Minibinder design against ribosomal RNA small subunit methyltransferase A

The target is ribosomal RNA small subunit methyltransferase A from the Parcubacteria group, possibly a single domain of it.

Target sequence: MKTHSDKTNDSEKFAHKKSLGQNFLTSNVVPNWMCEAAEVQNGEIILEIGPGTGMLTETLLKKGAKVIAVEADDRAISKLEETFAKEIGNQQLTIHHGDIRELTPEKLHLEDKKFKVVANIPYYLSGFLLRTLLENPIQPSNLTFLIQKELAERIARDKKESLLSLSVKVFGDPVYKKTVSRGHFHPQPKVDSAILSIYNINSKNFNNLSQNLFFSTLHLG

Starting binder: MLTEEEFKKEYKIVQNVKDANIDVLMAPDGPAKEKAIKEFKKIAKKLKGLKSEELKEDLKEDLKNFIEPLEDEGLKDVLKEVIKYLD

Modelled complex:
Amino acid sequence: MKTHSDKTNDSEKFAHKKSLGQNFLTSNVVPNWMCEAAEVQNGEIILEIGPGTGMLTETLLKKGAKVIAVEADDRAISKLEETFAKEIGNQQLTIHHGDIRELTPEKLHLEDKKFKVVANIPYYLSGFLLRTLLENPIQPSNLTFLIQKELAERIARDKKESLLSLSVKVFGDPVYKKTVSRGHFHPQPKVDSAILSIYNINSKNFNNLSQNLFFSTLHLG
Amino acid sequence: MLTEEEFKKEYKIVQNVKDANIDVLMAPDGPAKEKAIKEFKKIAKKLKGLKSEELKEDLKEDLKNFIEPLEDEGLKDVLKEVIKYLD
């Protein structure tokens, strides 16, 4: 006699230890915190990067969001299509197969300030995505990531500015929303995570020599 | 102090290294990962002689964040070696 739990390991198996960022959330608690931080409303367009097993995806859809997901892993896409066939069929969920480094807001037909980003992303993409999404002419209205705790502290809490913290603060208001302990993940990572939100996203003009040089360079990247 | 053109050139080098590092982390274990590591090392050699302290510190912090959760000791050693190019 097969038990209900025998089927849950497929998602963990295909994603397990494939990369640094593939530790799975064990419940809907963290996704609910992320949706609260992002202020997700019924009918809003959410760009989700790296949905993996779909735990955050499910929570976003239950909140009534229209989800545009970008996923590179063929196996994750197959599972998402199976799990969310209804939501794909009624166009509440759209899955784009590809590398997020190449799938820009323009290519996804997103409109400036008319979407939010909510994502549990691999740690190695955090800096790239923060800069890329904020530097793009088509920007989200807000952004919420689940990232390494130390990175969130550096961006939102540390008094000493870095190239990364300046690149974020130039475009919006980073807020450290919540520490997420390692116990919320399986397998358990070596470090805690945090929910970081960036609000009031817009281009800003700083009249400062170092920041002016930094801005000039960012617009070229 | 760098000119705008010199900073743009160094910024591109740093971004190429970051992209190559992501390729290593995304590559499946085995020959594909070995190839990605080889390419990363090749690209990372261009960090030698980088002058911008802002870019060096940015990349150094990025690589340290990847090292902390990493279980692959061989890859940790590769990343630590690349960090030394930035000293």
């Amino acid at each position: 006699m097969k038990t209900h739990s025998d089927k849950t390991n497929d998602s963990e198996k295909f994603a397990h230890k494939k990369s640094l960022g593939q530790n799975f959330l064990t419940s809907n608690v963290v996704p609910n915190w992320m949706c609260e931080a992002a202020e997700v409303q019924n009918g809003e367009i959410i760009l989700e990067i790296g949905p993996g097993t779909g735990m955050l995806t499910e929570t976003l859809l239950k909140k009534g969001a229209k989800v545009i997901a970008v996923e590179a892993d063929d196996r994750a896409i197959s599972k998402l299509e199976e799990t969310f066939a209804k939501e794909i069929g009624n166009q509440q969920l759209t899955i784009h197969h590809g590398d997020i480094r190449e799938l820009t807001p323009e290519k996804l037909h997103l409109e400036d300030k008319k979407f939010k980003v909510v994502a549990n992303i691999p740690y190695y993409l955090s800096g790239f995505l923060l800069r890329t999404l904020l530097e793009n002419p088509i920007q989200p209205s807000n952004l919420t990531f689940l990232i390494q705790k130390e990175l969130a502290e550096r961006i939102a809490r540390d008094k000493k500015e870095s190239l990364l913290s300046l690149s974020v603060k130039v475009f919006g208001d980073p807020v450290y929303k919540k520490t997420v302990s390692r116990g919320h993940f399986h397998p358990q990572p070596k470090v805690d995570s945090a929910i970081l939100s960036i609000y009031n996203i817009n281009s800003k003009n700083f009249n400062n020599l170092s920041q002016n040089l930094f801005f000039s360079t960012l617009h070229l990247g | 102090m760098l000119t705008e053109e010199e900073f743009k050139k160094e910024y591109k080098i740093v971004q190429n290294v970051k992209d190559a590092n992501i390729d290593v982390l995304m590559a499946p274990d085995g020959p594909a990962k070995e190839k990605a590591i080889k390419e990363f090392k090749k690209i990372a050699k261009k960090l030698k002689g980088l002058k911008s302290e802002e870019l060096k510190e940015d990349l150094k912090e990025d690589l340290k964040n990847f090292i902390e959760p990493l279980e692959d000791e061989g890859l940790k050693d590769v990343l630590k070696e690349v960090i030394k190019y930035l000293d």

All structures and binding effects here come from computation, not measurement.

Variant 1. K18→E + N65→L. Binder K18, in helix 1, lies near the similarly charged target R131, and N65, in helix 3, makes a backbone hydrogen bond with target Q148. The modelled interaction gets stronger, and this becomes the incumbent. E18 forms a salt bridge with R131, while L65 keeps the hydrogen bond and adds packing against target E150 and L151. The binder shifts, bringing helix 1 onto target L213 and F214. Relieved repulsion and added packing may both contribute.

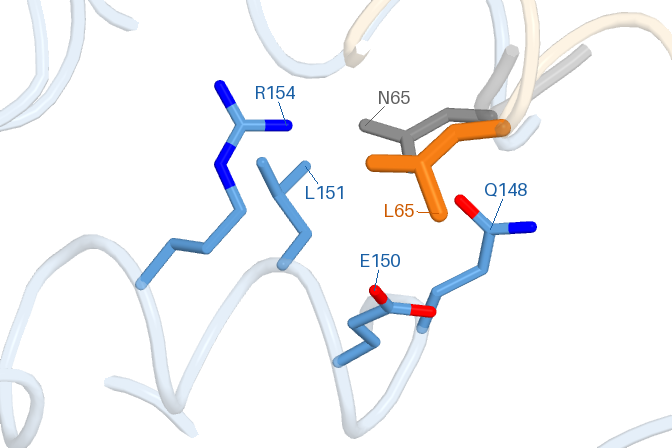
N65→L beside target Q148, E150, L151 and R154, with the old side chain gray, the new one orange and target residues blue. Only one of the repeated predictions is pictured each time, with dashes for its possible hydrogen bonds; the text follows the consensus of the predictions, so the two can differ.

Variant 2. T3→L + L55→I + D58→I. Binder T3 grazes target F214. In helix 3, L55 and D58 rest against target L163, and D58 also bonds to its backbone and pairs with target R154. The combination is predicted to be harmful. L3 gains packing on F214, but I55 loses steady contact and I58 keeps only the packing, which probably costs more than L3 adds.

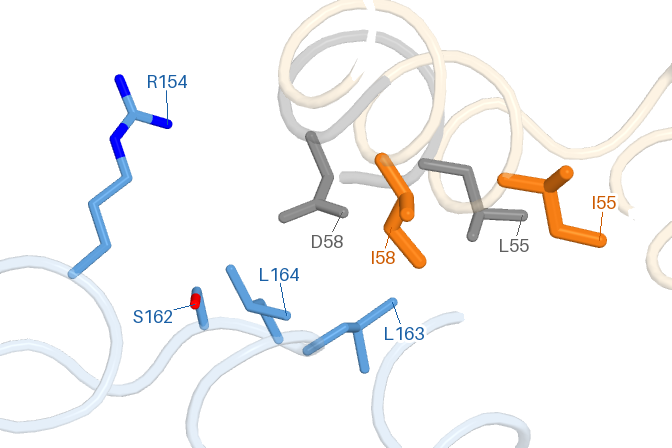
D58→I and L55→I near target R154, L163 and L164.

Variant 3. F7→M + D23→T + L65→K + F66→I. Binder F7 lies against target L213, F214 and T217, and D23 pairs with target R101. L65 contacts target Q148, E150 and L151, and F66 covers target Y123 and Y124. By the model, this variant is far less likely to bind. It cannot be placed reliably, so the loss cannot be traced to any one contact.

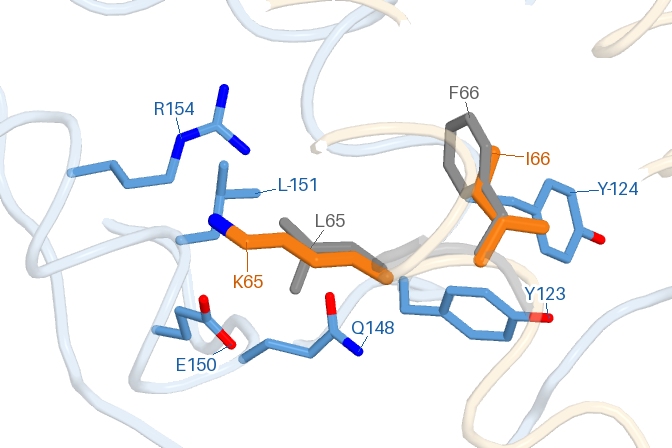
L65→K and F66→I laid onto the incumbent's pose, near target Y123, Y124, E150 and L151.

Variant 4. A27→T + D58→V. Binder A27, in a loop, has no steady partner, while D58 engages target R154 and L163. The result is inferior by the score. T27 only brushes target S19. V58 still meets L163 but cannot make the polar bonds, and binder D62 switches from R154 to target R131. Losing both salt bridges to R154 is a plausible cause.

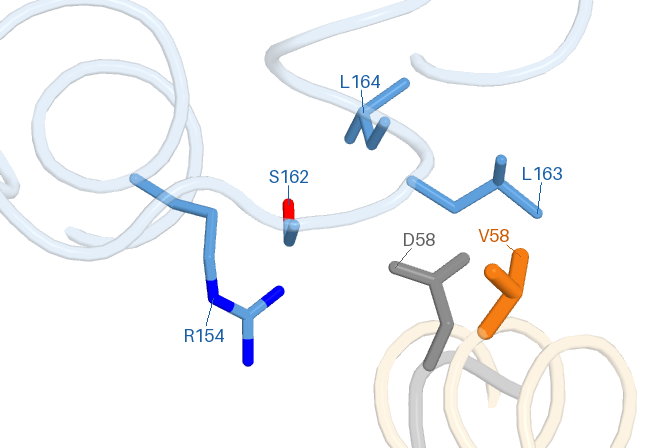
D58→V near target R154, S162 and L163.

Variant 5. F7→I + E18→R + E61→P + E71→R. Binder F7 sits on the target's L213–T217 stretch, E18 pairs with target R131, E61 lies near the acidic target E150, and loop residue E71 has no stable contact. The modelled interaction gets weaker. The binder shifts, I7 moves to target F215, and P61 and R71 make only glancing contacts. R18 restores the repulsion with R131 and proline may strain helix 3, but neither effect is isolated.

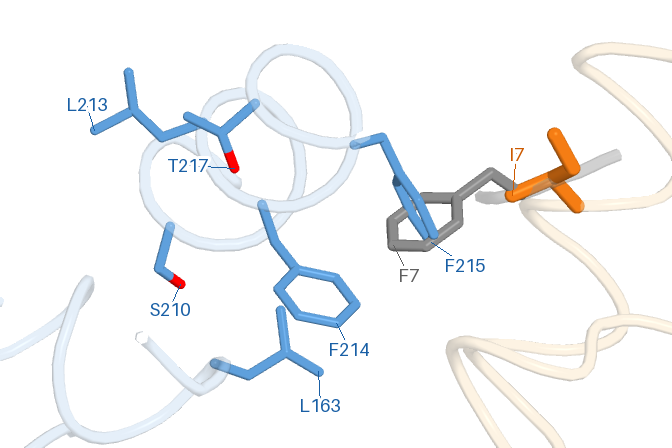
F7→I near target L213, F214, F215 and T217.

Variant 6. E4→L + E68→L + P69→A. Binder E4 hydrogen-bonds to target Q211 and packs against it, F214 and F215. In helix 3, E68 makes a backbone hydrogen bond with target K190, and P69 rests on target Y123. These substitutions are predicted to be helpful and are carried forward. L4 lies against Q211 and F214, L68 reaches target E150 and V191, and A69 makes only light contact. Leucine plausibly suits these partly nonpolar surfaces better than glutamate.

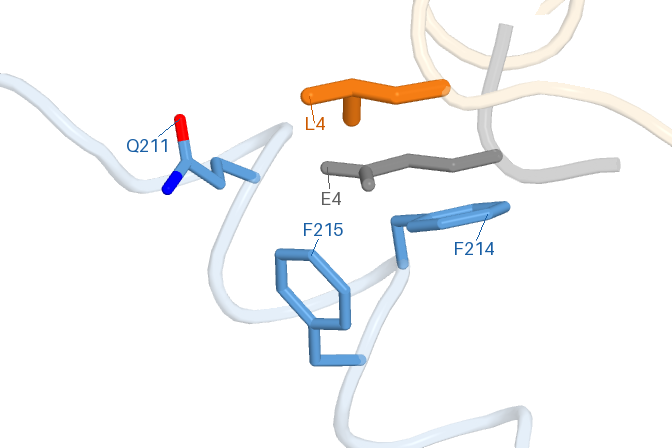
E4→L beside target Q211, F214 and F215.

Variant 7. D23→N + L68→M. Binder D23 forms a salt bridge with target R101, and L68 contacts target E150 and V191. The pair is superior by the score and joins the incumbent. N23 holds R101 through a hydrogen bond, and M68 keeps the same partners. Flexible methionine may fit more comfortably, though the contacts do not clearly explain the gain.

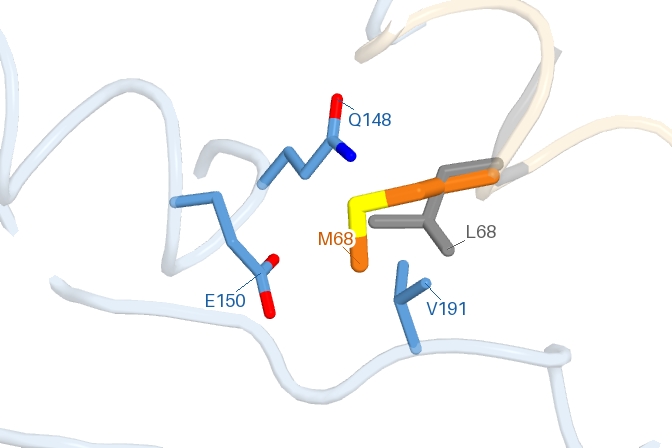
L68→M beside target Q148, E150 and V191.

Variant 8. L4→K + Y11→L + E57→Q + D58→F. Binder L4 touches target Q211 and F214, Y11 touches target L213, and E57 skims target K160. D58 bonds to target R154 and the L163 backbone. The modelled interaction gets much weaker. K4 keeps its partners, L11 adds target S210, and Q57 has no steady contact. F58 packs against target L163 and L164, but the salt bridges from positions 58 and 62 to R154 disappear, a likely part of the cost.

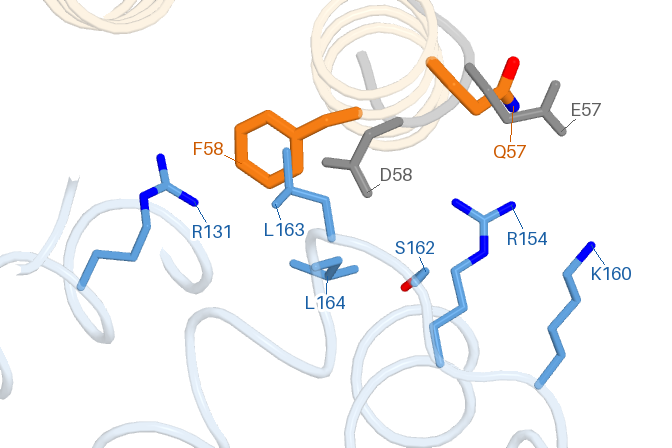
D58→F and E57→Q near target R154, K160, L163 and L164.

Variant 9. M68→D + A69→P. Binder M68 lies against target E150 and V191, while A69 lightly touches target Y123 and nearby residues. The model rates this variant less likely to bind. P69 regains packing on Y123, but D68 only grazes target K190. A short acidic side chain probably cannot replace methionine's packing, particularly near the acidic E150.

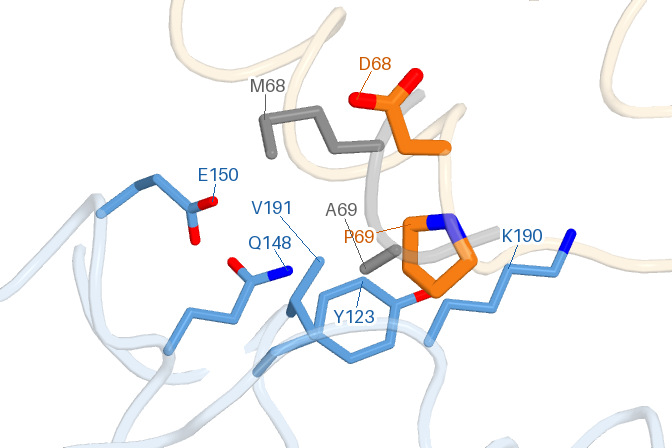
M68→D and A69→P near target Y123, E150, K190 and V191.

Variant 10. K8→A + M68→V + L70→V + E71→R. Binder K8 brushes target S210, and M68 spans target E150 and V191. In the following loop, L70 grazes target K190 and E71 rests against it. The set is predicted to be very harmful. A8 and V70 lack steady contacts, V68 reaches only V191, and R71 turns to target N23 and P187. The binder shifts, and its L4 and F7 lose their hold on target F214 and L213 respectively, which may explain the drop.

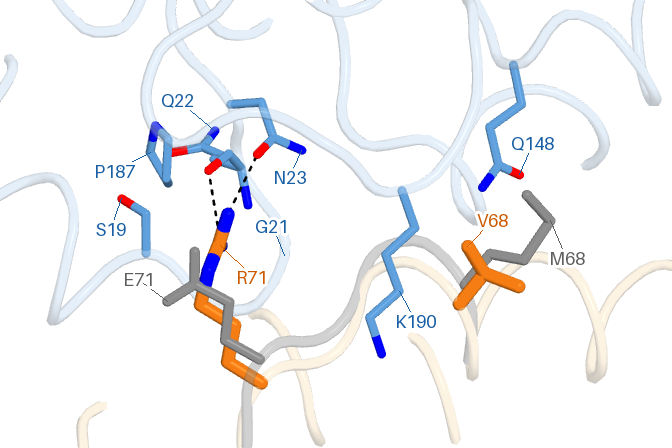
E71→R and M68→V, with the old binder laid onto the new pose, near target N23, P187 and K190.

Variant 11. F7→M + M68→H + K76→E. Binder F7 packs against target L213 and F214, and M68 against target E150 and V191. K76, in helix 4, has no lasting contact. By the score, the variant is far inferior. H68 keeps only V191, and E76 finds no partner. The pose changes, with M7 moving to target L218 and H219, suggesting that phenylalanine helps hold helix 1 in place.

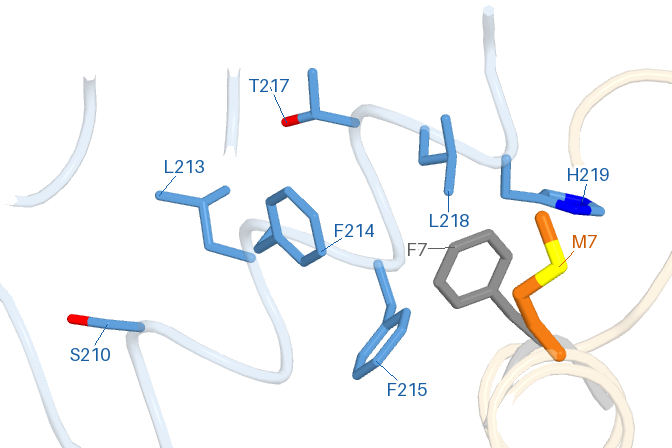
F7→M near target L213, F214, L218 and H219.

Variant 12. Y11→F + D58→F. Binder Y11 rests on target L213, and D58 makes polar bonds to target R154 and L163. The modelled interaction weakens sharply. F11 touches target L209, S210 and L213, and F58 touches target L163, L166 and T217, yet R154 again loses both salt bridges. As in the other variants at position 58, nonpolar packing seems a poor trade for aspartate's bonds.

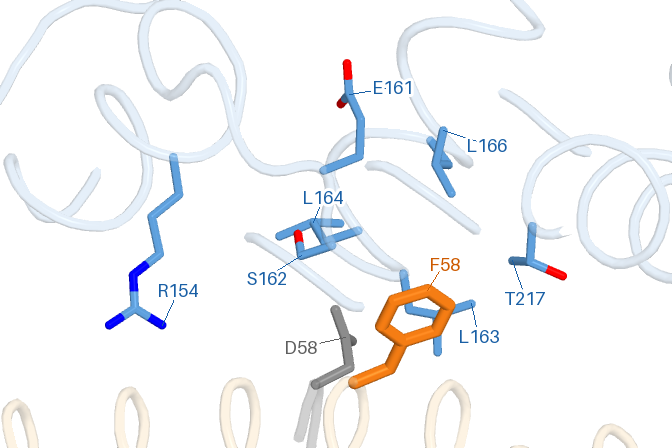
D58→F near target R154, L163, L166 and T217.

Variant 13. M1→G + K8→E + N21→Y + L25→K. Binder M1 and N21 have no steady partners, K8 skims target S210, and L25 lies on target Y124. By the model, this variant is more likely to bind, and it becomes the incumbent. G1 stays free, E8 hydrogen-bonds to S210, and Y21, K25 and binder I22 all pack against Y124. Binder D19 gains a salt bridge with target R101. Fuller coverage of Y124 and the new polar bonds may share the credit.

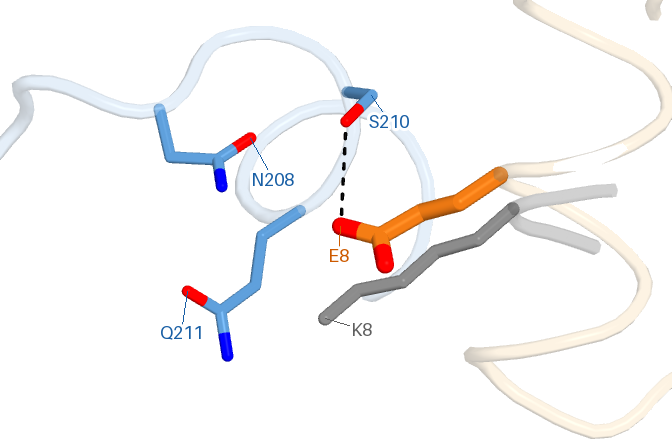
K8→E beside target N208, S210 and Q211.

Variant 14. Y11→E + M68→W. Binder Y11 covers target S210 and L213, and M68 contacts target E150 and V191. The prediction is that the pair is severely harmful. No dependable pose emerges. Charge beside L213 or excess bulk at position 68 could be responsible.

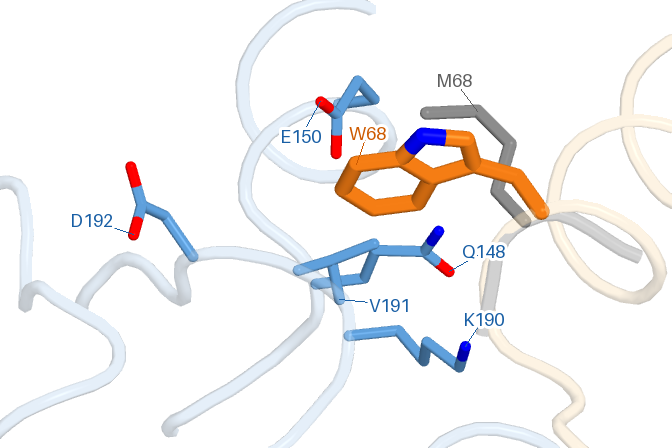
M68→W laid onto the incumbent's pose, near target E150, K190 and V191.

Variant 15. K12→Q + S52→F. Neither binder K12, in helix 1, nor S52, in a loop, touches the target steadily. The pair is predicted to be harmless but no real improvement, so the incumbent stays. Q12 remains free and F52 packs against target F214, while binder Y11 loses target S210. The gain and loss may cancel.

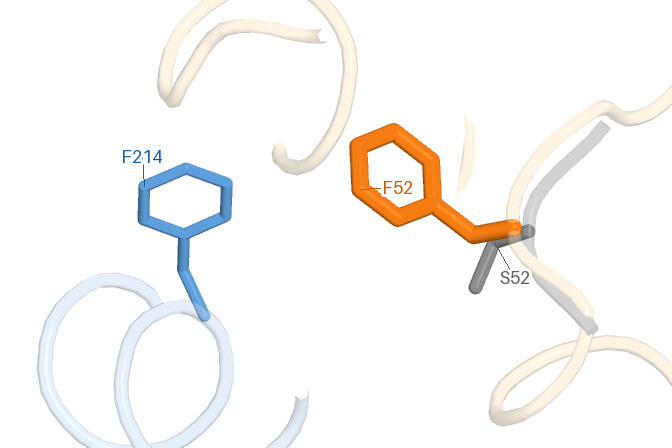
S52→F beside target F214.

The best design overall is variant 13, which also carries the changes retained from variants 1, 6 and 7. It is far superior to the start by the score, and its predicted interface is confident.

Final binder: GLTLEEFEKEYKIVQNVEDAYINVKMAPDGPAKEKAIKEFKKIAKKLKGLKSEELKEDLKEDLKLFIMALEDEGLKDVLKEVIKYLD

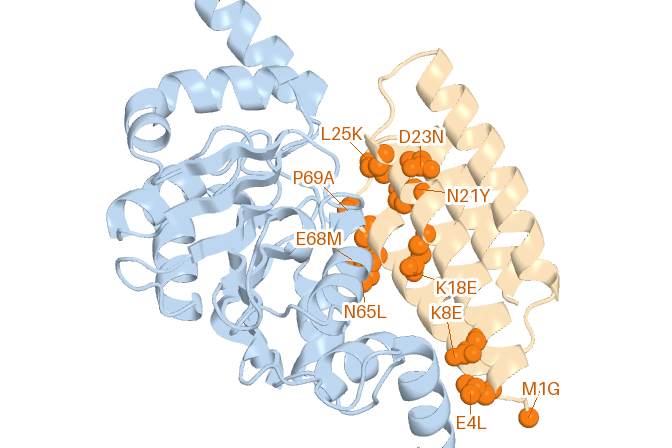
The final complex, with the target pale blue, the binder pale orange and side chains that differ from the start as orange spheres.

The predictions favor a binder that combines nonpolar packing with well-placed polar groups, although substitutions were only tested in combination. On helix 1, they favor L4, F7 and Y11 against the target's Q211, L213 and F214, with E8 bonding to S210. Further along, the preferred design has an acid at 18 facing target R131, and D19 and N23 bonding to target R101. Binder Y21, I22, K25, M26 and F66 surround target Y124.

On helix 3, the predictions favor aspartates at 58 and 62 near target R154 and the L163–L164 backbone, leucine at 65 against target E150 and L151, and methionine at 68 reaching target E150 and V191.

They weigh against positive charge at 18, nonpolar residues at 58, replacing F7 or Y11, and short or ring-bearing side chains at 68. Extra hydrophobic contact appears to be worth little when it displaces an existing polar bond.